Researcher: The target is a bacterial protein containing a 3-keto-disaccharide hydrolase domain: MKKCTQVLCLLLALLPLAVRSQSNGWISLFNGKSLEGWQVGENASSFSVENGTIKVAGPRAHLFYVGPVGEHSFKNFEFKAQVMTTPGSNSGIYFHTQYQPDGWPSYGYEVQVNNSHTDWRRTGSLYAVDDVKEVYVKDNEWYTEHIIVRGKHVTIKINDKTVVDFTEPDAVGSSDAKRKISRGTFALQGHDPKSVVYFKDIYVKPLAD

The starting design is an antibody Fv, numbered sequentially along each chain: VH: EVKLLESGPGLVQPSQTLSLTCTVSGFESNYVDTSWVRQPPGKGLEWIAAINAYGKKTYNSALKSRLSINRDTSKSQVFLKMNSLQTEDTAIYFCTRSEHKEGLLYWGPGTMVTVSS VL: DIQMTQSPPSLSASLGDKVTITCQASQDNYGSLAWYQQKPGKAPRQLIRYVSELVLGTPSRFSGSGSGRDFSFSISNVASEDIASYYCLQFGPVLTFGAGTKLEIK

Predicted starting complex, target first:
Amino acid sequence: MKKCTQVLCLLLALLPLAVRSQSNGWISLFNGKSLEGWQVGENASSFSVENGTIKVAGPRAHLFYVGPVGEHSFKNFEFKAQVMTTPGSNSGIYFHTQYQPDGWPSYGYEVQVNNSHTDWRRTGSLYAVDDVKEVYVKDNEWYTEHIIVRGKHVTIKINDKTVVDFTEPDAVGSSDAKRKISRGTFALQGHDPKSVVYFKDIYVKPLAD
Amino acid sequence: EVKLLESGPGLVQPSQTLSLTCTVSGFESNYVDTSWVRQPPGKGLEWIAAINAYGKKTYNSALKSRLSINRDTSKSQVFLKMNSLQTEDTAIYFCTRSEHKEGLLYWGPGTMVTVSS
Amino acid sequence: DIQMTQSPPSLSASLGDKVTITCQASQDNYGSLAWYQQKPGKAPRQLIRYVSELVLGTPSRFSGSGSGRDFSFSISNVASEDIASYYCLQFGPVLTFGAGTKLEIK
């Protein structure tokens, strides 16, 4: 009687817990197996999952985070991903953006991925806002792209080296501009058919408002 | 429709300061990158300076010590100042718009500046 | 700043010819490079961006190529409307034009 009751209580206590990969406030946005929680705008074939990575190769396309973490809406945050470029490739990571079915995302900022493309704006640039001209990392090698947004301040680090330290002017924030600090989701860019880029280990750390 | 229009003094004397204004209209956003390009009579194009929508300024290094670029977003205007004018600064001065990913796509008609006594 | 050496300074061509203009950068810049056409008394017009991408409305007889420090612009089947000066532009943190090439039809 008592042994059967204890076994039944133990079996009920073994109900599966919803597990999300977290470490020190970092929450995974990519499961390594599928694009679950992500939605492509145009040209969905440009994004695929290979060997635990998101591969982008093909015509212009953008992959938007639409999953449950933070209800895919982030104001203050840290974001990091491992990125690998092939020679001549261009890509980007958007933040404070929103799902868009086609074209270049019109909302938010883009953090550049570009180590050898013909565009002079290099990896870590806050694209066309505060650009980086130096190349800190090599094609065919994994690096960490780390984006920190607090209030009006954006810090971008490449392998822990700060390459952008930007404060948005008040005039931009009070305007009707679409490219400004606000809140929104992330997107990964597929730039053009000659650009092949890989992403893995994608995490967000929401920060207090 | 995008329009850029330069205005300036026309004739100025050597050693004076040039002041040019570019007025931008026809865009739904006031956050456009603006460059100044000049062309001496019968000669090629020379980029001078730019200011982006976020206030970042860049200058042609050969001219930098004489240049100042600023903007007034409330009036959709960009200003260029060039100190210590010389006769070699005689040129048509163009205002041009840069958008990220497209380059110098939109150009004003230009304004002639003659530096002469 | 990067210097751009454009050649030749002038060209004379017959209708239907193919012409080629070159630009060489003073250092390897991974080439944010564009080509411009300027007709007399007019502002320049962008024809090609990113070395080889035609701007909307650019006739297909125009082409661009190159990499590293060496870039080329070609007009196939030259027409009378192509009488103009042509400029390369390296657009990076600073912008540098080539000296230009004047095209005349003989």
């Amino acid at each position: 009687m008592k042994k059967c009751t204890q076994v039944l209580c133990l079996l009920l206590a073994l109900l599966p817990l919803a597990v999300r990969s977290q470490s020190n406030g970092w929450i995974s946005l990519f499961n390594g197996k599928s694009l679950e929680g992500w939605q492509v705008g145009e040209n969905a074939s440009s994004f695929s999952v290979e060997n635990g990575t998101i591969k982008v190769a093909g015509p212009r396309a953008h992959l938007f985070y639409v999953g449950p973490v933070g209800e895919h809406s982030f104001k203050n945050f840290e974001f990091k991903a491992q990125v690998m470029t092939t020679p001549g490739s261009n890509s980007g990571i958007y933040f404070h953006t929103q799902y868009q079915p086609d074209g270049w995302p019109s909302y938010g900022y883009e953090v550049q991925v570009n180590n050898s493309h013909t565009d002079w704006r290099r990896t870590g640039s806050l694209y066309a806002v505060d650009d980086v001209k130096e190349v800190y990392v090599k094609d065919n090698e994994w690096y960490t792209e780390h984006i920190i947004v607090r209030g009006k301040h954006v810090t971008i680090k490449i392998n822990d080296k700060t390459v952008v330290d930007f404060t948005e002017p008040d005039a931009v924030g009070s305007s009707d501009a679409k490219r400004k600090i606000s809140r929104g989701t992330f997107a990964l860019q597929g730039h053009d058919p000659k650009s092949v880029v890989y992403f893995k280990d994608i995490y967000v750390k929401p920060l207090a408002d | 429709e995008v329009k850029l229009l330069e205005s300036g003094p026309g004739l100025v004397q050597p050693s004076q300061t040039l002041s040019l204004t570019c007025t931008v209209s026809g865009f739904e956003s006031n956050y456009v990158d603006t460059s100044w390009v000049r062309q001496p009579p019968g000669k090629g194009l020379e980029w001078i300076a730019a200011i982006n929508a976020y206030g970042k300024k860049t200058y042609n290094s050969a001219l930098k010590s004489r240049l100042s670029i600023n903007r007034d977003t409330s009036k959709s205007q960009v200003f260029l100042k060039m100190n210590s004018l010389q006769t070699e600064d005689t040129a048509i001065y163009f205002c041009t718009r840069s958008e990220h990913k497209e380059g110098l796509l939109y150009w004003g008609p230009g304004t002639m500046v003659t530096v002469s006594s | 700043d990067i210097q751009m050496t454009q050649s030749p300074p002038s060209l004379s061509a017959s209708l239907g010819d193919k012409v080629t203009i070159t630009c060489q950068a003073s250092q390897d810049n991974y080439g944010s490079l564009a080509w411009y056409q300027q007709k007399p008394g007019k502002a320049p017009r962008q024809l090609i961006r990113y070395v080889s991408e035609l701007v909307l409305g650019t006739p297909s007889r125009f082409s661009g190529s190159g990499s590293g420090r060496d870039f080329s612009f070609s007009i196939s089947n030259v027409a009378s409307e192509d009488i103009a000066s042509y400029y390369c532009l390296q657009f990076g943190p600073v912008l540098t034009f080539g000296a230009g090439t004047k095209l005349e039809i003989k």

How does it sit?

Modeller: Every structure and outcome here is computed, not measured. Heavy Tyr31 and Tyr54 lie against the target around Val172, heavy Asn52 hydrogen-bonds to the backbone of target Val129, and heavy Lys56 pairs with target Asp130. Heavy His100 and Lys101 rest on target Tyr127, and light Pro93 on target Trp120. Each trial is compared with the best design so far, the reference.

Researcher: What happens with heavy Tyr54 to Val, in CDR-H2? The tyrosine touches target Tyr109, Val129, Phe166 and Val172 and hydrogen-bonds to the Arg179 backbone.

Modeller: Computed binding goes up sharply, and this becomes the reference. Valine keeps target Val129, Phe166 and Val172, while heavy His100 gains hydrogen bonds to target Tyr94 and Glu110. A compact side chain probably fits this hydrophobic patch better, letting CDR-H3 settle.

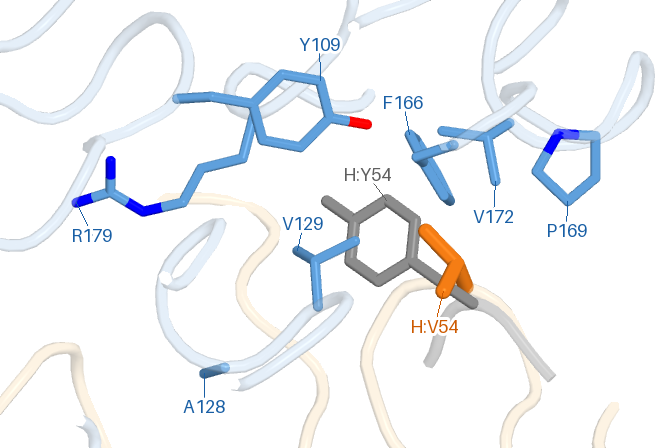
Heavy Tyr54 to Val near target Val129, Phe166 and Val172, with the old side chain gray, the new one orange and target residues blue. Dashes in these pictures mark polar contacts in a single prediction; some don't hold up in repeat predictions, and the text doesn't count them.

Researcher: And heavy Tyr31 to Asn, in CDR-H1? In this reference the tyrosine has no lasting contact.

Modeller: It ranks about the same, so the tyrosine stays. Asparagine meets target Ala177 and hydrogen-bonds to the Arg179 backbone, perhaps gaining little because water satisfies such polar groups just as well.

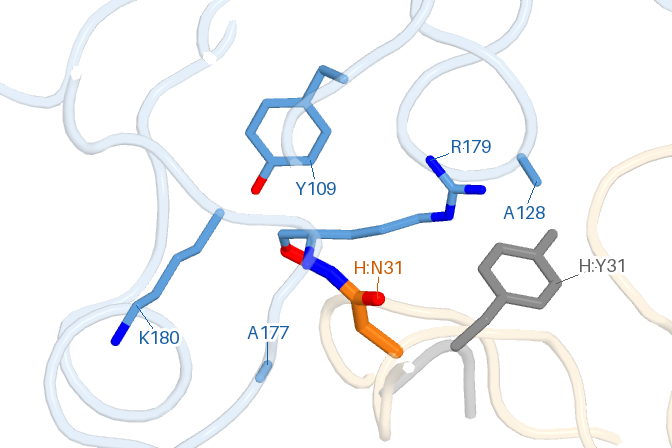
Heavy Tyr31 to Asn, with target Ala177 and Arg179.

Researcher: Take heavy Asn52 to Tyr with light Tyr30 to Phe. The asparagine hydrogen-bonds to the backbone of target Ala128 and Val129; the tyrosine rests on target Arg122.

Modeller: That is a large predicted loss, and neither is kept. The binder can no longer be placed reliably. I suspect a bulky ring cannot replace the small amide against the target backbone, but the trial does not separate the substitutions.

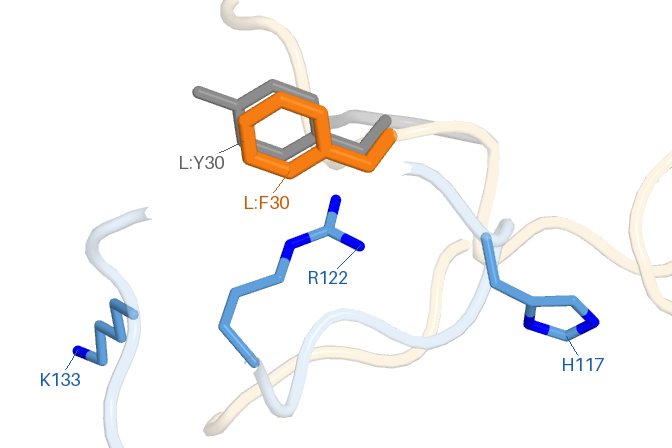
Light Tyr30 to Phe, with target His117, Arg122 and Lys133.

Researcher: What about heavy Tyr31 to Leu with light Glu53 to Asn? The tyrosine has no stable partner, and the glutamate, in CDR-L2, sits near the similarly charged target Asp192.

Modeller: The variant is a poorer predicted binder and is dropped. Neither new residue holds a contact. Removing a repulsion might be expected to help, so the contacts leave this unexplained.

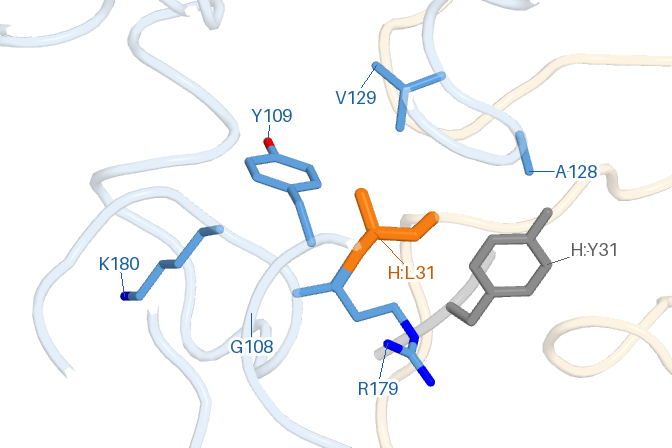
Heavy Tyr31 to Leu, with target Tyr109, Ala128 and Arg179.

Researcher: Consider heavy Asn30 to Ala with light Pro93 to Ser. The asparagine makes no consistent contact; the proline, in CDR-L3, lies against target Trp120 and Lys133.

Modeller: This ranks far worse, and the reference stands. No dependable binding position emerges. Proline stiffens a loop and offers a nonpolar ring to tryptophan, so its loss is a plausible cause, though not isolated here.

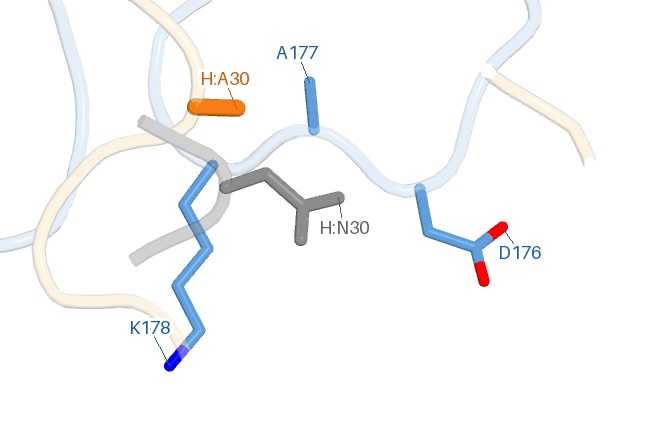
Heavy Asn30 to Ala, laid onto the earlier design's pose, with target Asp176, Ala177 and Lys178.

Researcher: How about light Tyr30 to Val with light Phe91 to Glu? The tyrosine leans on target Arg122, and the phenylalanine only grazes target Trp120.

Modeller: It is a predicted gain, and both enter the reference. Val30 has no regular contact, Glu91 still just brushes target Trp120, and light Ser32 stops packing against it. The gains are on the heavy chain: Tyr31 meets target Gly173, Ala53 forms a backbone hydrogen bond with that glycine, and framework Arg71 bonds to the backbone of target Ala171. Shedding the rings may let the Fv shift, but neither substitution can be credited alone.

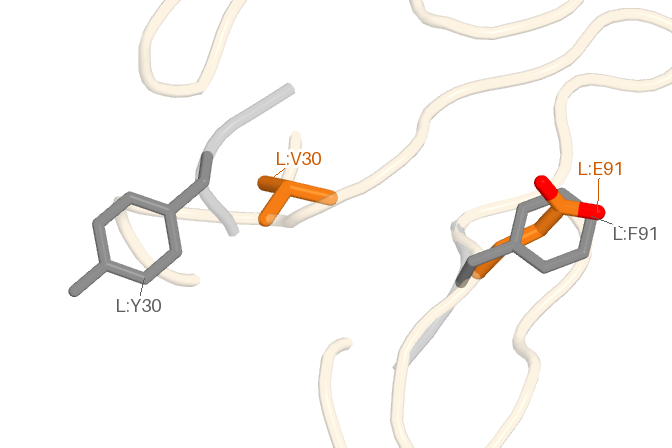
Light Tyr30 to Val and Phe91 to Glu, with the old binder laid onto the new pose and no target residue close enough to draw.

Researcher: Now heavy Asn30 to Ala with light Gly92 to Tyr? Here the asparagine hydrogen-bonds to target Arg179, and the glycine skims target Trp120.

Modeller: Computed binding holds level, so neither is adopted. Ala30 makes only glancing contacts, while Tyr92 packs against target Trp120 and Lys133. Heavy CDR-H3 gains hydrogen bonds, but heavy Tyr31 and Ala53 lose target Gly173, so the changes may cancel.

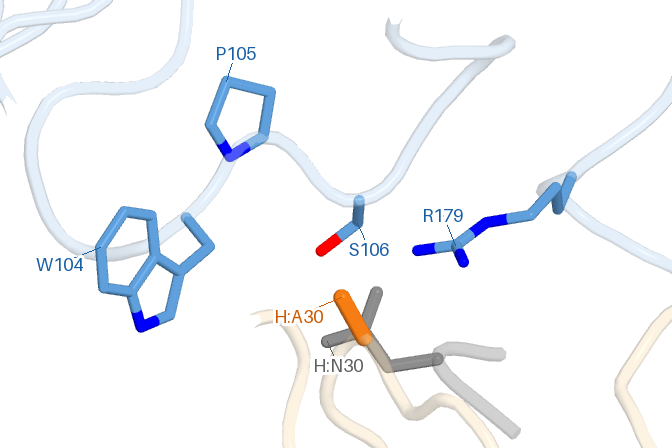
Heavy Asn30 to Ala, with target Trp104, Pro105, Ser106 and Arg179.

Researcher: What does light Pro93 to Ser do alone? The proline currently rests on target Trp120.

Modeller: By the model, the design is less likely to bind, so proline stays. Serine hydrogen-bonds to target Lys133, but the tryptophan packing goes, as do heavy-chain contacts with target Ala171 and Gly173. The proline probably helps position the whole Fv, which also fits the earlier paired loss.

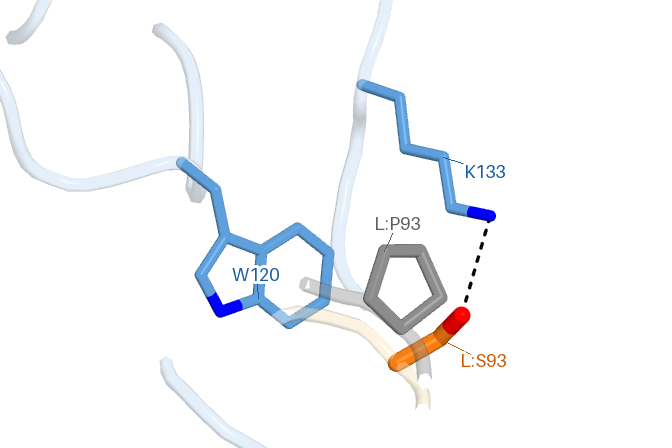
Light Pro93 to Ser, with target Trp120 and Lys133.

Researcher: And heavy Ala53 to Val with light Gly92 to Tyr? The alanine has its backbone bond to target Gly173; the glycine hardly reaches target Trp120.

Modeller: The ranking is essentially unchanged, as is the reference. Tyr92 again covers target Trp120 and Lys133, while Val53 loses the backbone bond and heavy Arg71 releases target Ala171. New hydrogen bonds elsewhere seem merely to compensate.

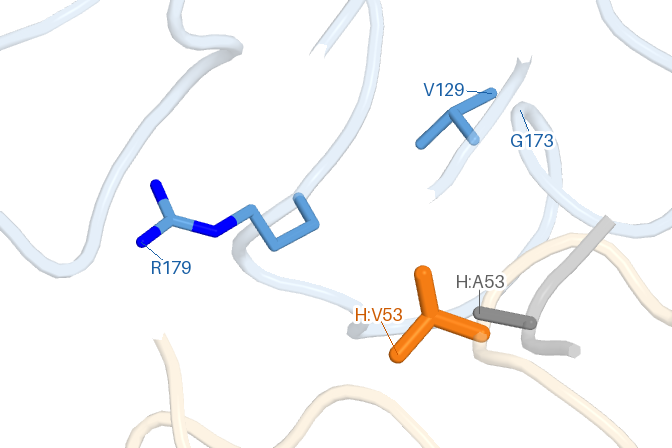
Heavy Ala53 to Val, with target Val129, Gly173 and Arg179.

Researcher: What about heavy Ala53 to Val by itself, starting from that same bond to target Gly173?

Modeller: There is no predicted gain or loss, and alanine remains. Valine keeps the bond, which needs only backbone atoms. Its loss in the previous trial therefore probably involves light Tyr92.

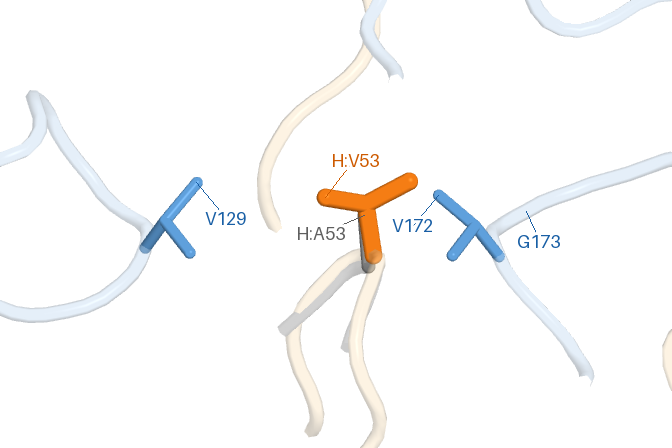
Heavy Ala53 to Val, with target Val129, Val172 and Gly173.

Researcher: Take heavy Ser29 to Glu, in CDR-H1, where serine touches target Lys178.

Modeller: It is an equally good predicted binder, and is not carried forward. Glutamate keeps the contact and adds a salt bridge. Charge pairing with a flexible loop lysine may barely repay the cost of shedding water.

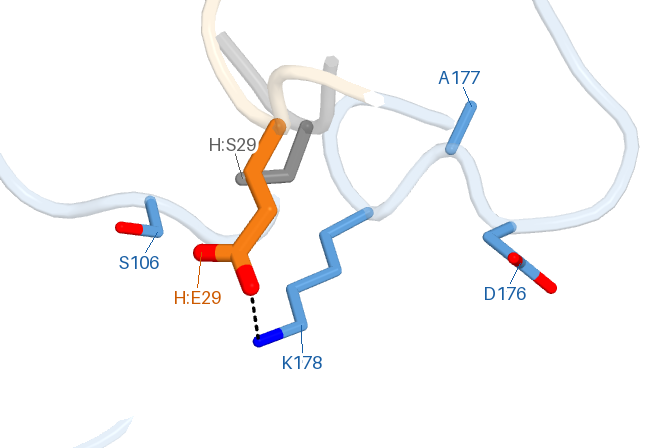
Heavy Ser29 to Glu, with target Asp176, Ala177 and Lys178.

Researcher: How does heavy Tyr31 to Asn fare now that the tyrosine lies on target Gly173?

Modeller: Computed binding stays about where it is, and the reference holds. Asparagine finds no lasting partner. The bonds to target Ala171 and Gly173 disappear, while the backbone of light Gly92 gains one to target Trp120. The ring appears dispensable.

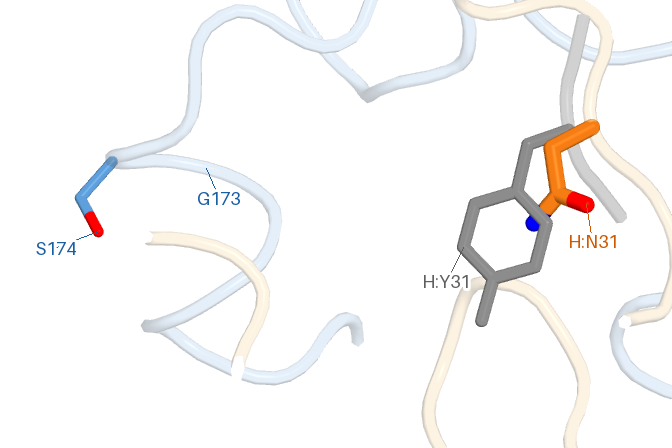
Heavy Tyr31 to Asn, with target Gly173 and Ser174.

Researcher: And light Val51 to His, in CDR-L2? The valine sits against target Thr118.

Modeller: This ranks level with the reference, which keeps valine. Histidine packs on the same threonine, suggesting room for either shape. Light Gly92 gains a hydrogen bond to target Trp120, while light Ser32 loses one to target Thr118 and heavy Tyr31 leaves target Gly173.

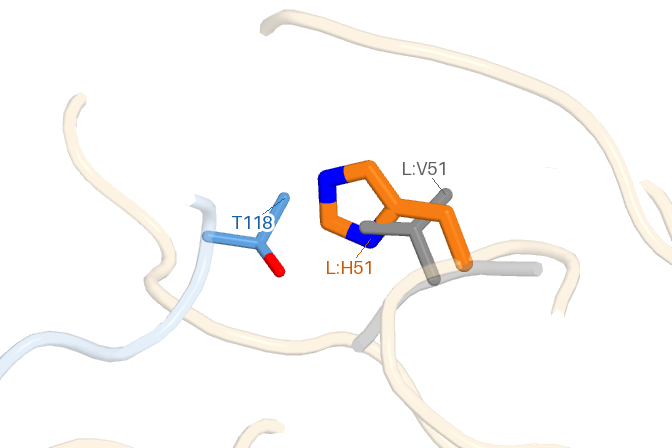
Light Val51 to His, with target Thr118.

Researcher: What of heavy Tyr31 to Asn with light Gly92 to Tyr? The old residues touch target Gly173 and, faintly, target Trp120, respectively.

Modeller: By the model, it is about as likely to bind, and neither is retained. Asn31 only brushes the target, and Tyr92 packs on target Trp120 and Lys133. Heavy Glu102 gains a salt bridge to target Arg60, but bonds to target Ala171, Gly173 and Thr118 are lost. This looks like another even trade.

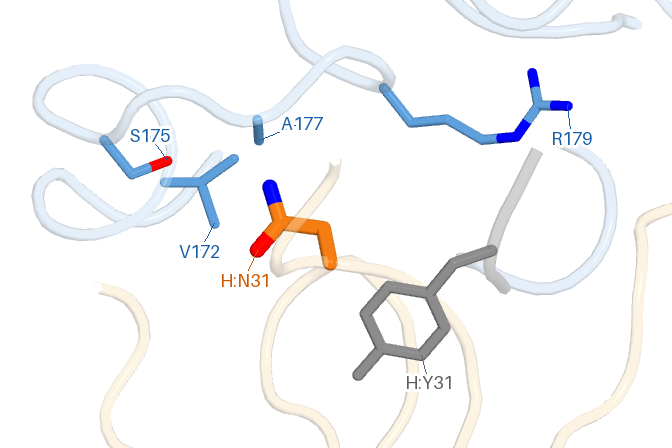
Heavy Tyr31 to Asn, with the old binder laid onto the new pose, near target Val172, Ala177 and Arg179.

Researcher: Which design comes out best overall?

Modeller: The one with heavy Tyr54 to Val, light Tyr30 to Val and light Phe91 to Glu. It is a far better predicted binder than the start, with a confidently modelled interface: VH: EVKLLESGPGLVQPSQTLSLTCTVSGFESNYVDTSWVRQPPGKGLEWIAAINAVGKKTYNSALKSRLSINRDTSKSQVFLKMNSLQTEDTAIYFCTRSEHKEGLLYWGPGTMVTVSS VL: DIQMTQSPPSLSASLGDKVTITCQASQDNVGSLAWYQQKPGKAPRQLIRYVSELVLGTPSRFSGSGSGRDFSFSISNVASEDIASYYCLQEGPVLTFGAGTKLEIK

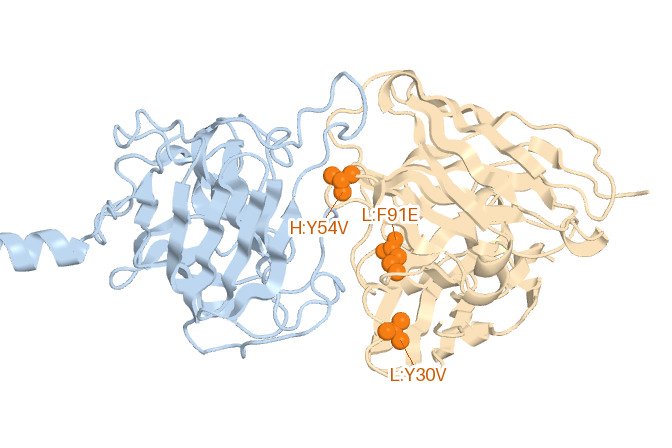
The final complex, with the target pale blue, the binder pale orange and side chains that differ from the start as orange spheres.

Researcher: So what does this target want from a binder?

Modeller: The predictions favor a compact hydrophobic residue at heavy 54, against target Val129, Phe166, Pro169 and Val172, and proline at light 93, against target Trp120. They probably favor a small hydrogen-bonding side chain at heavy 52, and prefer the light Val30 and Glu91 pair to the original aromatics.

Other positions carry the modelled interface but are untested. Heavy His100 hydrogen-bonds to target Tyr94 and Glu110, heavy Lys101 forms a salt bridge with that glutamate, and both pack on target Tyr127. Heavy Asp33 pairs with target Arg121, and light Tyr50 covers target His117 through Asp119.

Glutamate at heavy 29, asparagine at heavy 31, valine at heavy 53 and histidine at light 51 are tolerated without predicted benefit, as is tyrosine at light 92 in the pairs tried. The predictions argue against tyrosine at heavy 54, serine at light 93 and, less certainly, tyrosine at heavy 52 or heavy Leu31 combined with light Asn53. They favor overall fit above an extra hydrogen bond or salt bridge at the edge.